The target is a BrnT family toxin from Methanomicrobia.

Target sequence: MRIKRLNWDKRNVFHIARHRITVKDVEDACSDRHIARKVRDRYLIYAETKAGRHIFIVLEKTGDNFRPITARDVSESEKKIYKKKMK

Starting minibinder sequence: SKKEKRKRLSEKHQKLLEKYLKLYDKYAEKLEKGEGLSKEEIYKMYDIIEDLIAKVFFEAIEEGDDDTEISEEEQ

All the complexes here are computer models, and every binding outcome is a prediction drawn from them, not a measurement.

Problem: How does a candidate with E50H, I61D, E69L and E72A compare with the starting binder?

Solution: It comes out far behind in the prediction. On the binder's second helix, His50 loses the glutamate's hydrogen bonds to target His15 and Thr70, and Asp61 abandons target Ile35, Ile81 and Lys85. In the binder's tail, Leu69 and Ala72 let go of target Ala36 and Arg33, and the binder shifts position. Placing a charge against isoleucines is plausibly costly, but no substitution is tested alone. The starting binder remains the parent sequence.

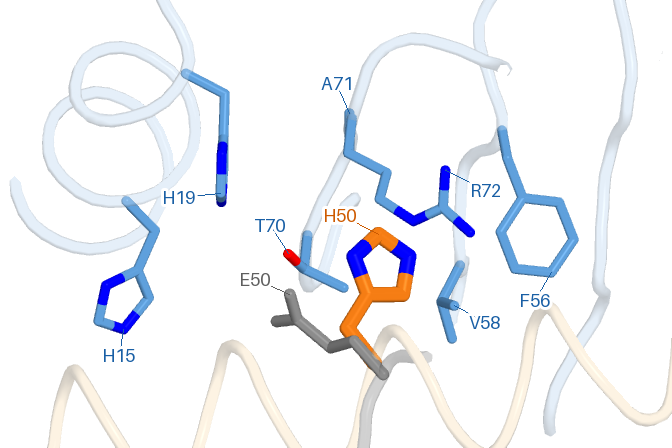
E50H near target His15, Thr70 and Arg72, with the old side chain gray, the new one orange and target residues blue. Each close-up shows one of several predicted models, with close polar atoms joined by dashes; the text counts only contacts that most of the models share.

Problem: What follows from F58Y in the second helix and Q75E at the tail's tip?

Solution: This candidate is predicted to bind more tightly. Binder Tyr58 keeps the phenylalanine's packing on target Glu78 and Ile81 but leaves Tyr46 and Val74, while binder Ile61 picks up target Tyr46. A hydroxyl may suit this partly polar patch. Binder residue 75 has no lasting contact before or after, so the contacts do not clearly explain the gain. Both substitutions enter the parent sequence.

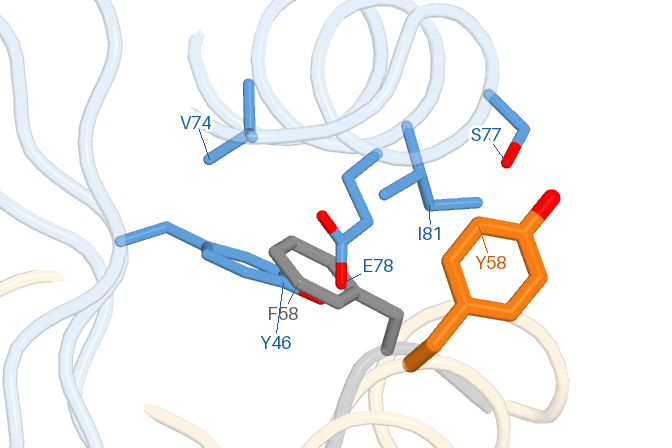
F58Y beside target Tyr46, Val74, Glu78 and Ile81.

Problem: How do A60E in the second helix and E69N in the tail fare?

Solution: Together they are predicted to be harmful. Binder Glu60 forms a salt bridge with target Arg37, which the alanine only grazed. However, binder Ser10, Gln14 and Leu17 lose their hold on that arginine, and Asn69 drops the backbone hydrogen bond to target Ala36. The new bridge may compete with existing contacts. Neither substitution is kept.

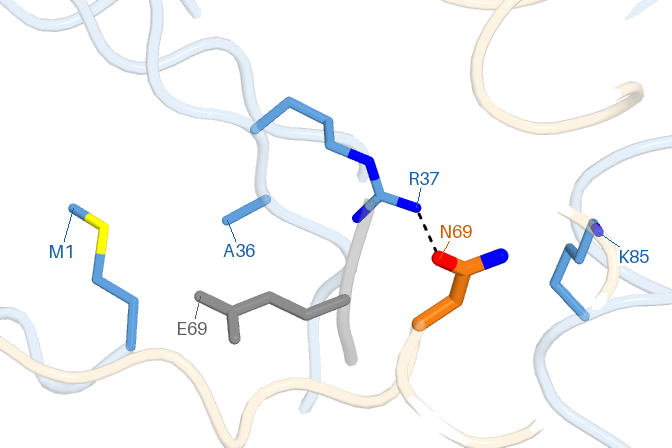
E69N near target Ala36 and Arg37.

Problem: What happens with A54E and Y58Q, a turn apart on the second helix?

Solution: The pair is predicted to be harmless, with no clear gain. Binder Glu54 still packs on target Phe56 and adds a salt bridge to Arg72. Binder Gln58 keeps target Glu78 and trades Ile81 for Tyr46. The charge pairing might offset the lost ring, or both changes might matter little. The parent sequence stands.

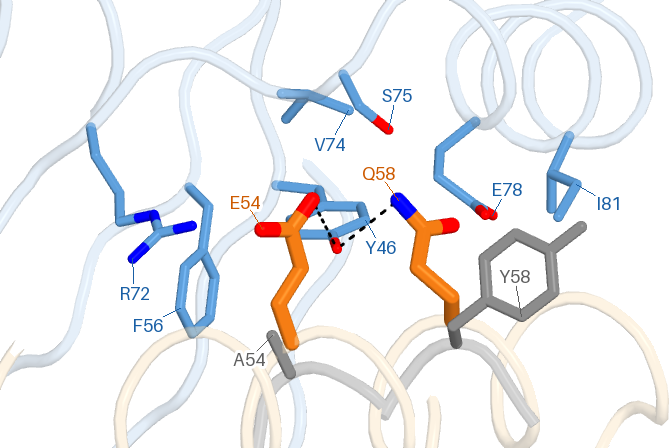
Y58Q and A54E among target Tyr46, Phe56, Arg72, Glu78 and Ile81.

Problem: Where does a candidate carrying L17F, E62Q, D65N and E69A land?

Solution: It falls behind in the prediction. On the binder's first helix, Phe17 retains target Val39 and Leu44 but loses Arg37. Binder Gln62 rests on target Ile81 as before. In the tail, neutral Asn65 gives up the salt bridge to target Arg37, and Ala69 loses the backbone bond to target Ala36. A looser hold around that arginine is a likely cause, and the candidate is dropped.

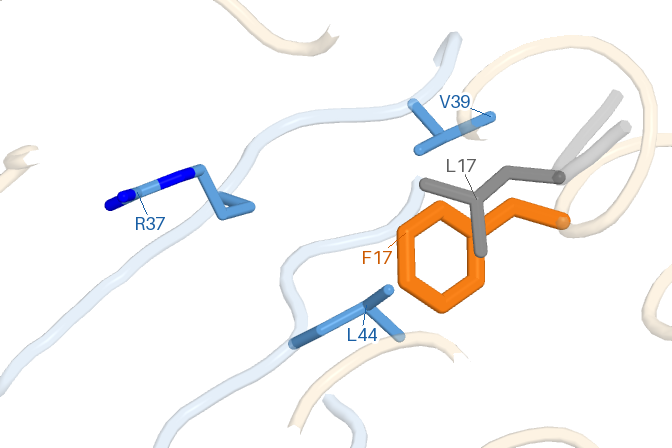
L17F against target Arg37, Val39 and Leu44.

Problem: What do the tail substitutions D65E and S71Y do?

Solution: Binding is predicted to be much weaker. Binder Glu65 keeps its charge yet loses the bridge to target Arg37, suggesting that geometry matters too. Binder Tyr71 retains backbone pairing with target His34 and reaches Arg2 and Asp32, but loses the serine's other hydrogen bonds to Met1 and His34. Binder Leu17 also slips off target Arg37 and Leu44. The parent sequence is unchanged.

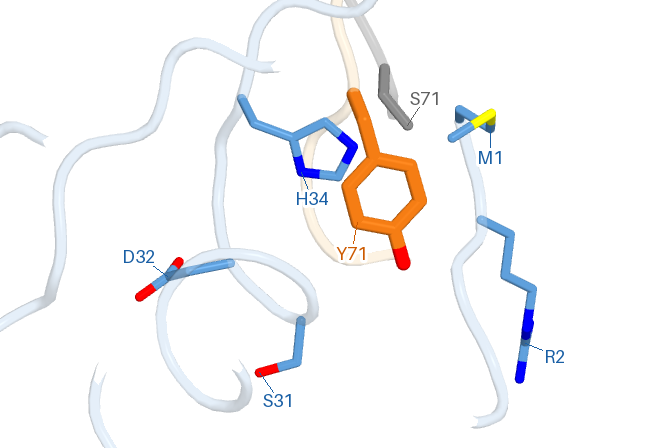
S71Y near target Met1, Arg2, Asp32 and His34.

Problem: How does the binder respond to Y24V, F57K, A60Q and E62T?

Solution: It comes out far behind, and the prediction finds no reliable placement for it. In the parent sequence, binder Phe57 lies on a largely hydrophobic target patch including Ile35, Leu44, Tyr46 and Phe56, where lysine's charge would probably be unwelcome. Shortening binder Tyr24 and Glu62 could also cost packing on target Ile69 and Ile81, whereas binder Ala60 hardly made contact. Nothing is carried forward.

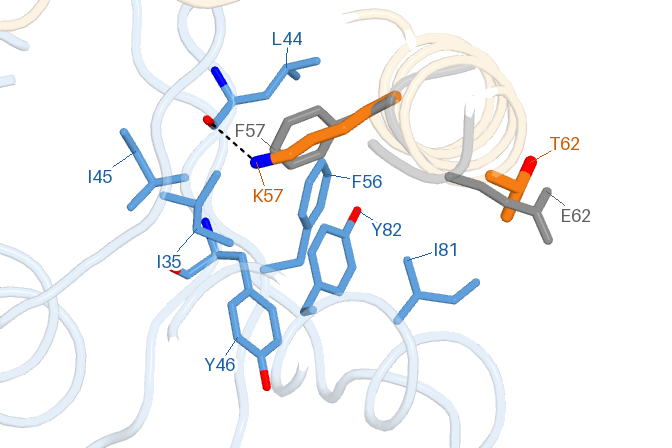
F57K and E62T with target Leu44, Tyr46, Phe56 and Ile81.

Problem: What comes of A54R and F57L in the second helix, with T68V and I70T in the tail?

Solution: The candidate comes out ahead in the prediction. Binder Arg54 keeps target Phe56 and reaches Glu78 for a salt bridge, despite lying near the like-charged Arg72. The smaller binder Leu57 covers less of the target but holds Leu44, Tyr46 and Phe56. Binder Val68 settles on target Arg37, which threonine merely brushed, and binder Thr70 preserves packing on target Lys85 and Met86. The bridge and the valine's packing may both contribute, though neither is isolated. All four join the parent sequence.

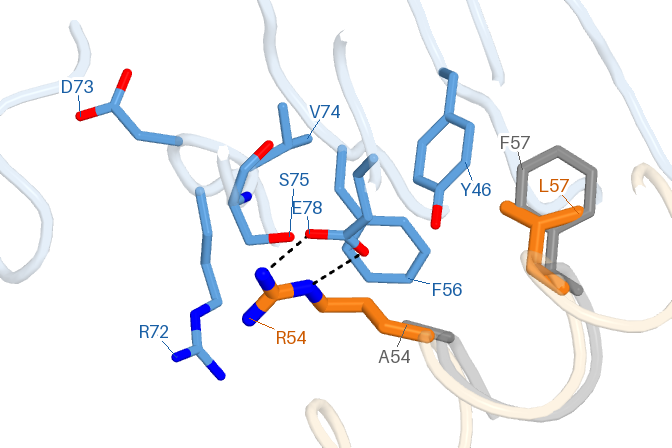
F57L and A54R near target Tyr46, Phe56, Arg72 and Glu78.

Problem: What is the effect of E62K in the second helix and E74L in the tail?

Solution: Predicted binding is about the same. Binder Lys62 packs on target Ile81 just as glutamate did, so that contact probably depends on the side chain's carbon stem more than its charge. Binder Leu74 finds target Met1, where glutamate had no stable partner, without evident benefit. The parent sequence stays.

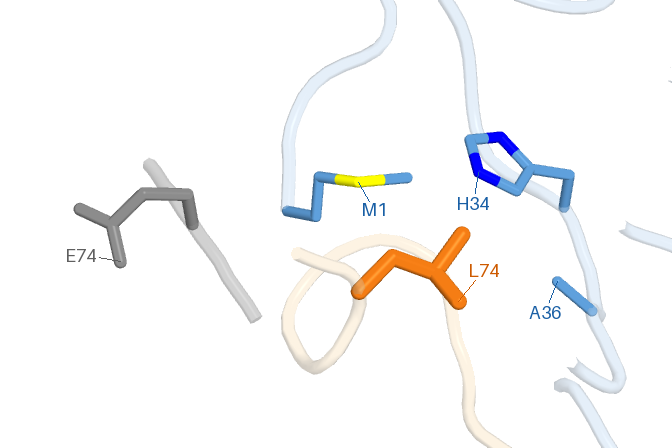
E74L near target Met1 and His34, with the old binder overlaid on the new pose.

Problem: How does a candidate with R54A, A60S, V68F and T70I perform?

Solution: It is predicted to bind more weakly. Binder Ala54 loses both the bridge to target Glu78 and the packing on Phe56, while binder Ser60 only skims target Arg37. In the tail, Phe68 spreads onto target Ile35 and Lys85, and Ile70 adds target Arg33, but binder Ile61 loses target Ile35 and Tyr46. The result fits a useful role for binder Arg54, although crowding by Phe68 could also explain it. The candidate is set aside.

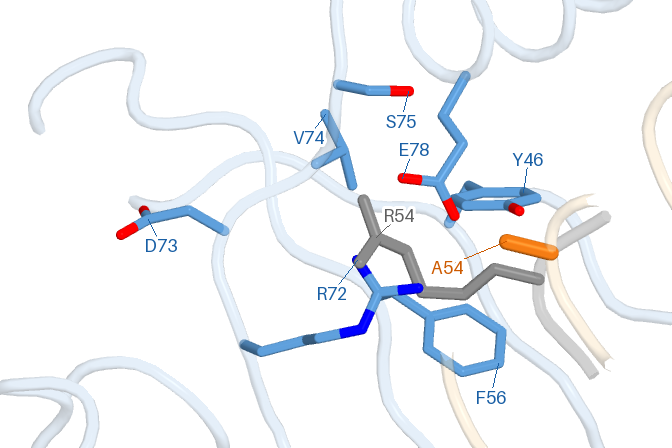
R54A facing target Phe56, Arg72 and Glu78.

Problem: What happens when the second helix takes I53T and L57I?

Solution: The pair is predicted to be very harmful, leaving no trustworthy model of the complex. In the parent sequence, binder Ile53 and Leu57 both pack on target Leu44 and Phe56. Threonine brings polarity to this greasy surface, and isoleucine, though as large as leucine, branches closer to the backbone and favors helices less. Either could spoil the fit, and neither is retained.

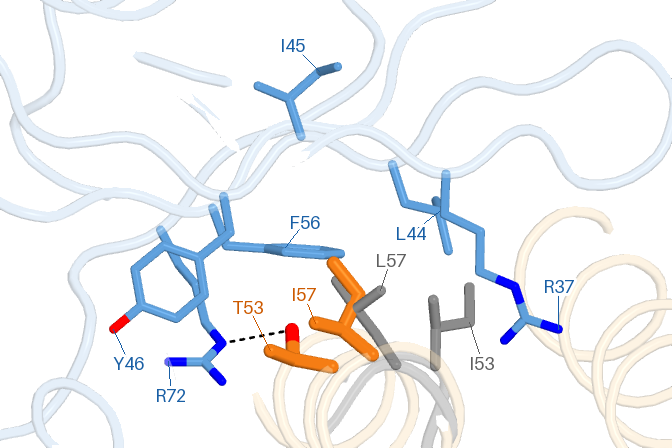
L57I and I53T over target Leu44, Tyr46 and Phe56.

Problem: How does L21R in the first helix fare alongside V68I, E69D and E72L in the tail?

Solution: The prediction puts this candidate far behind. The binder sits differently, and its Arg21 leaves target Val39 and Arg42 to bridge with target Glu60, close to the like-charged Arg67. Binder residues 68, 69 and 72 lose target Arg37, Ala36 and Arg33 respectively. One new salt bridge seems poor compensation for a detached stretch of tail. The parent sequence is kept.

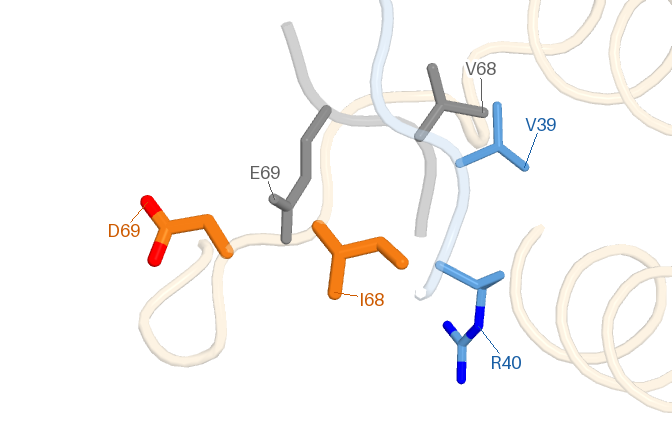
E69D and V68I with target Val39 and Arg40, the old binder overlaid on the new pose.

Problem: What results from S10L, Q14H, D47E and E72A?

Solution: The candidate is predicted to bind far more weakly. On the first helix, binder Leu10 and His14 pack on target Val39 and Arg40, but both positions lose their hydrogen bonds to target Arg37 as the binder moves. Binder Glu47 loses the aspartate's links to target Arg18 and Arg72, and binder Ala72 cannot bridge to target Arg33. The added packing apparently fails to replace these polar anchors, so none of the substitutions stays.

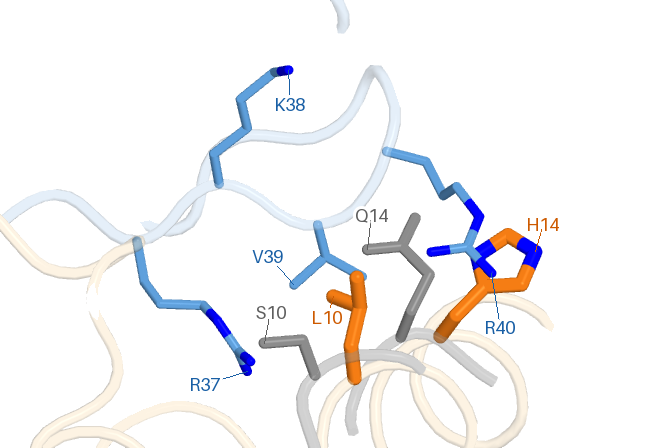
Q14H and S10L beside target Arg37, Val39 and Arg40, with the old binder overlaid on the new pose.

Problem: Where do D47S, E50H, R54K and V68W leave the binder?

Solution: They leave it far behind in the prediction. Binder Ser47 and His50 lose salt bridges to target Arg18 and Arg72 respectively. His50 instead hydrogen-bonds to target Glu78, which binder Lys54 touches without bridging. Binder Trp68 makes broad contact with target Ile35, Arg37, Tyr46 and their neighbors, yet binder Ser10 and Gln14 release target Arg37. Removing acids from a basic surface probably hurts, and the bulky ring may too. The candidate is discarded.

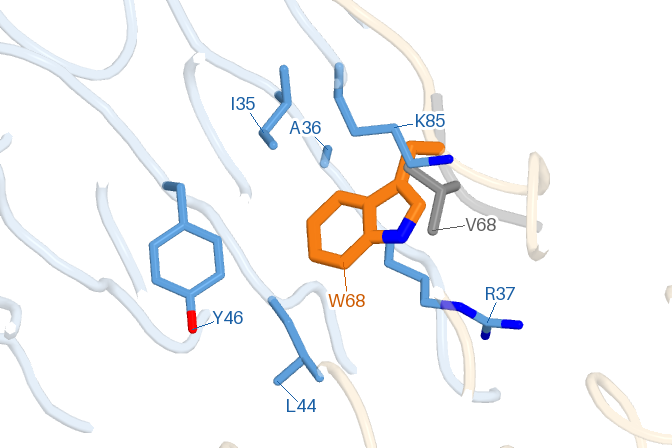
V68W among target Ile35, Arg37, Tyr46 and Lys85.

Problem: What do L21F in the first helix and E69V in the tail change?

Solution: They are predicted to be harmless, leaving the candidate roughly level. Binder Phe21 keeps target Val39 and Arg42 and extends to Leu44 and Val58, so there appears to be room for a ring. Binder Val69 packs on target Ala36 and preserves the backbone bond, which evidently does not require glutamate. Elsewhere, binder Glu32 loses its bridge to target Arg11. The parent sequence remains.

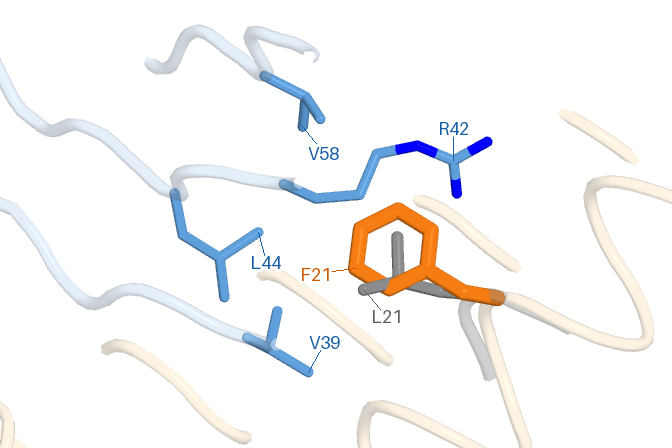
L21F beside target Val39, Arg42, Leu44 and Val58.

Problem: How does a candidate with Y24F, L57V, E69D and S71N compare?

Solution: Its predicted binding is much weaker. Binder Phe24 still meets target Ile69, binder Val57 still meets target Leu44, Tyr46 and Phe56, and binder Asp69 and Asn71 keep their backbone pairing. Asn71 does lose a further hydrogen bond to target His34, and binder Val68 leaves target Arg37, but these changes hardly explain so large a drop. Valine's short, branched shape may fit poorly at position 57. The substitutions are not adopted.

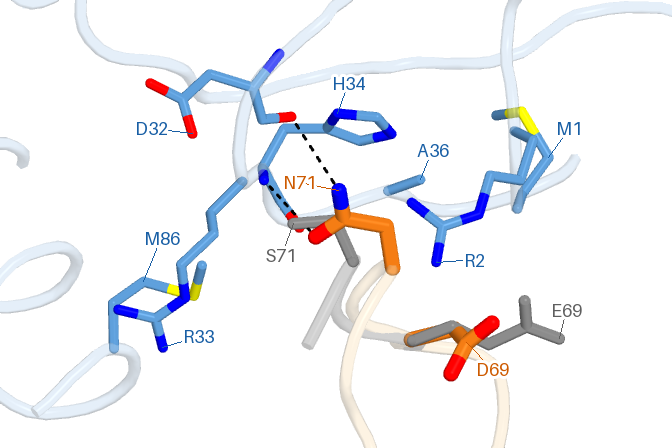
S71N and E69D near target Met1, Arg33, His34 and Ala36.

Problem: What is the outcome of E18R, D25M, D51N and L57E?

Solution: The candidate trails far behind in the prediction, with no dependable binding arrangement. In the parent sequence, binder Glu18, Asp25 and Asp51 bridge to target Arg40, Arg42 and Arg72 respectively. The substitutions reverse or remove those charges, while binder Glu57 puts an acid where leucine met the hydrophobic patch. Any of these could contribute, and the parent sequence is retained.

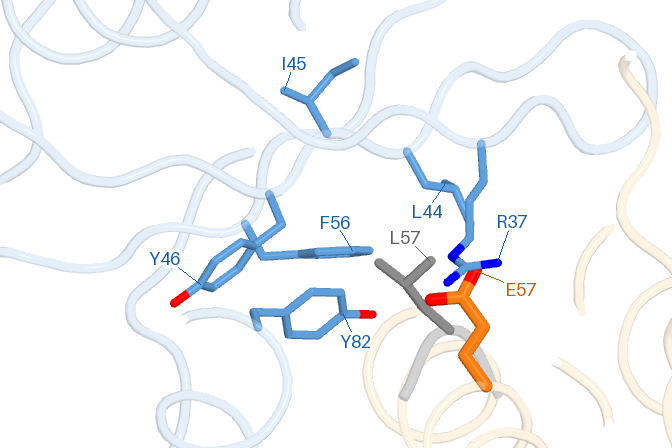
L57E with target Leu44, Tyr46 and Phe56.

The best design overall carries A54R, F57L, F58Y, T68V, I70T and Q75E. It has a confidently modeled interface and is predicted to bind much more tightly than the starting binder.

Final sequence: SKKEKRKRLSEKHQKLLEKYLKLYDKYAEKLEKGEGLSKEEIYKMYDIIEDLIRKVLYEAIEEGDDDVETSEEEE

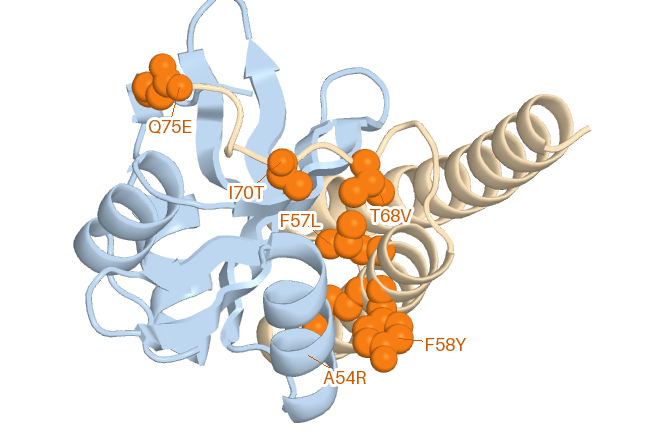
The final complex, with the target pale blue, the binder pale orange and side chains that differ from the start as orange spheres.

The predictions favor a hydrophobic center surrounded by matched charges, though every candidate combines substitutions, so single-position preferences are inferences. Binder Ile53 and Leu57 cover the target's Leu44, Tyr46 and Phe56 patch, flanked by binder Leu17, Ile61 and a leucine or phenylalanine at 21. Position 57 accepts leucine or phenylalanine, whereas every candidate with a charged or beta-branched residue there falls far behind.

Around this center, the target's arginines favor acids at binder positions 18, 25, 47, 50, 51, 65, 67 and 72. Target Glu78 offers a partner for binder Arg54, with Tyr58 alongside. Target Arg37 appears best held by binder Ser10, Gln14, the tail aspartates and a compact Val68, while binder residues 69 and 71 pair with the target's strand through their backbones, with serine favored at 71. The predictions argue against charging the hydrophobic center, stripping away the acids, or adding bulk that displaces the contacts around target Arg37.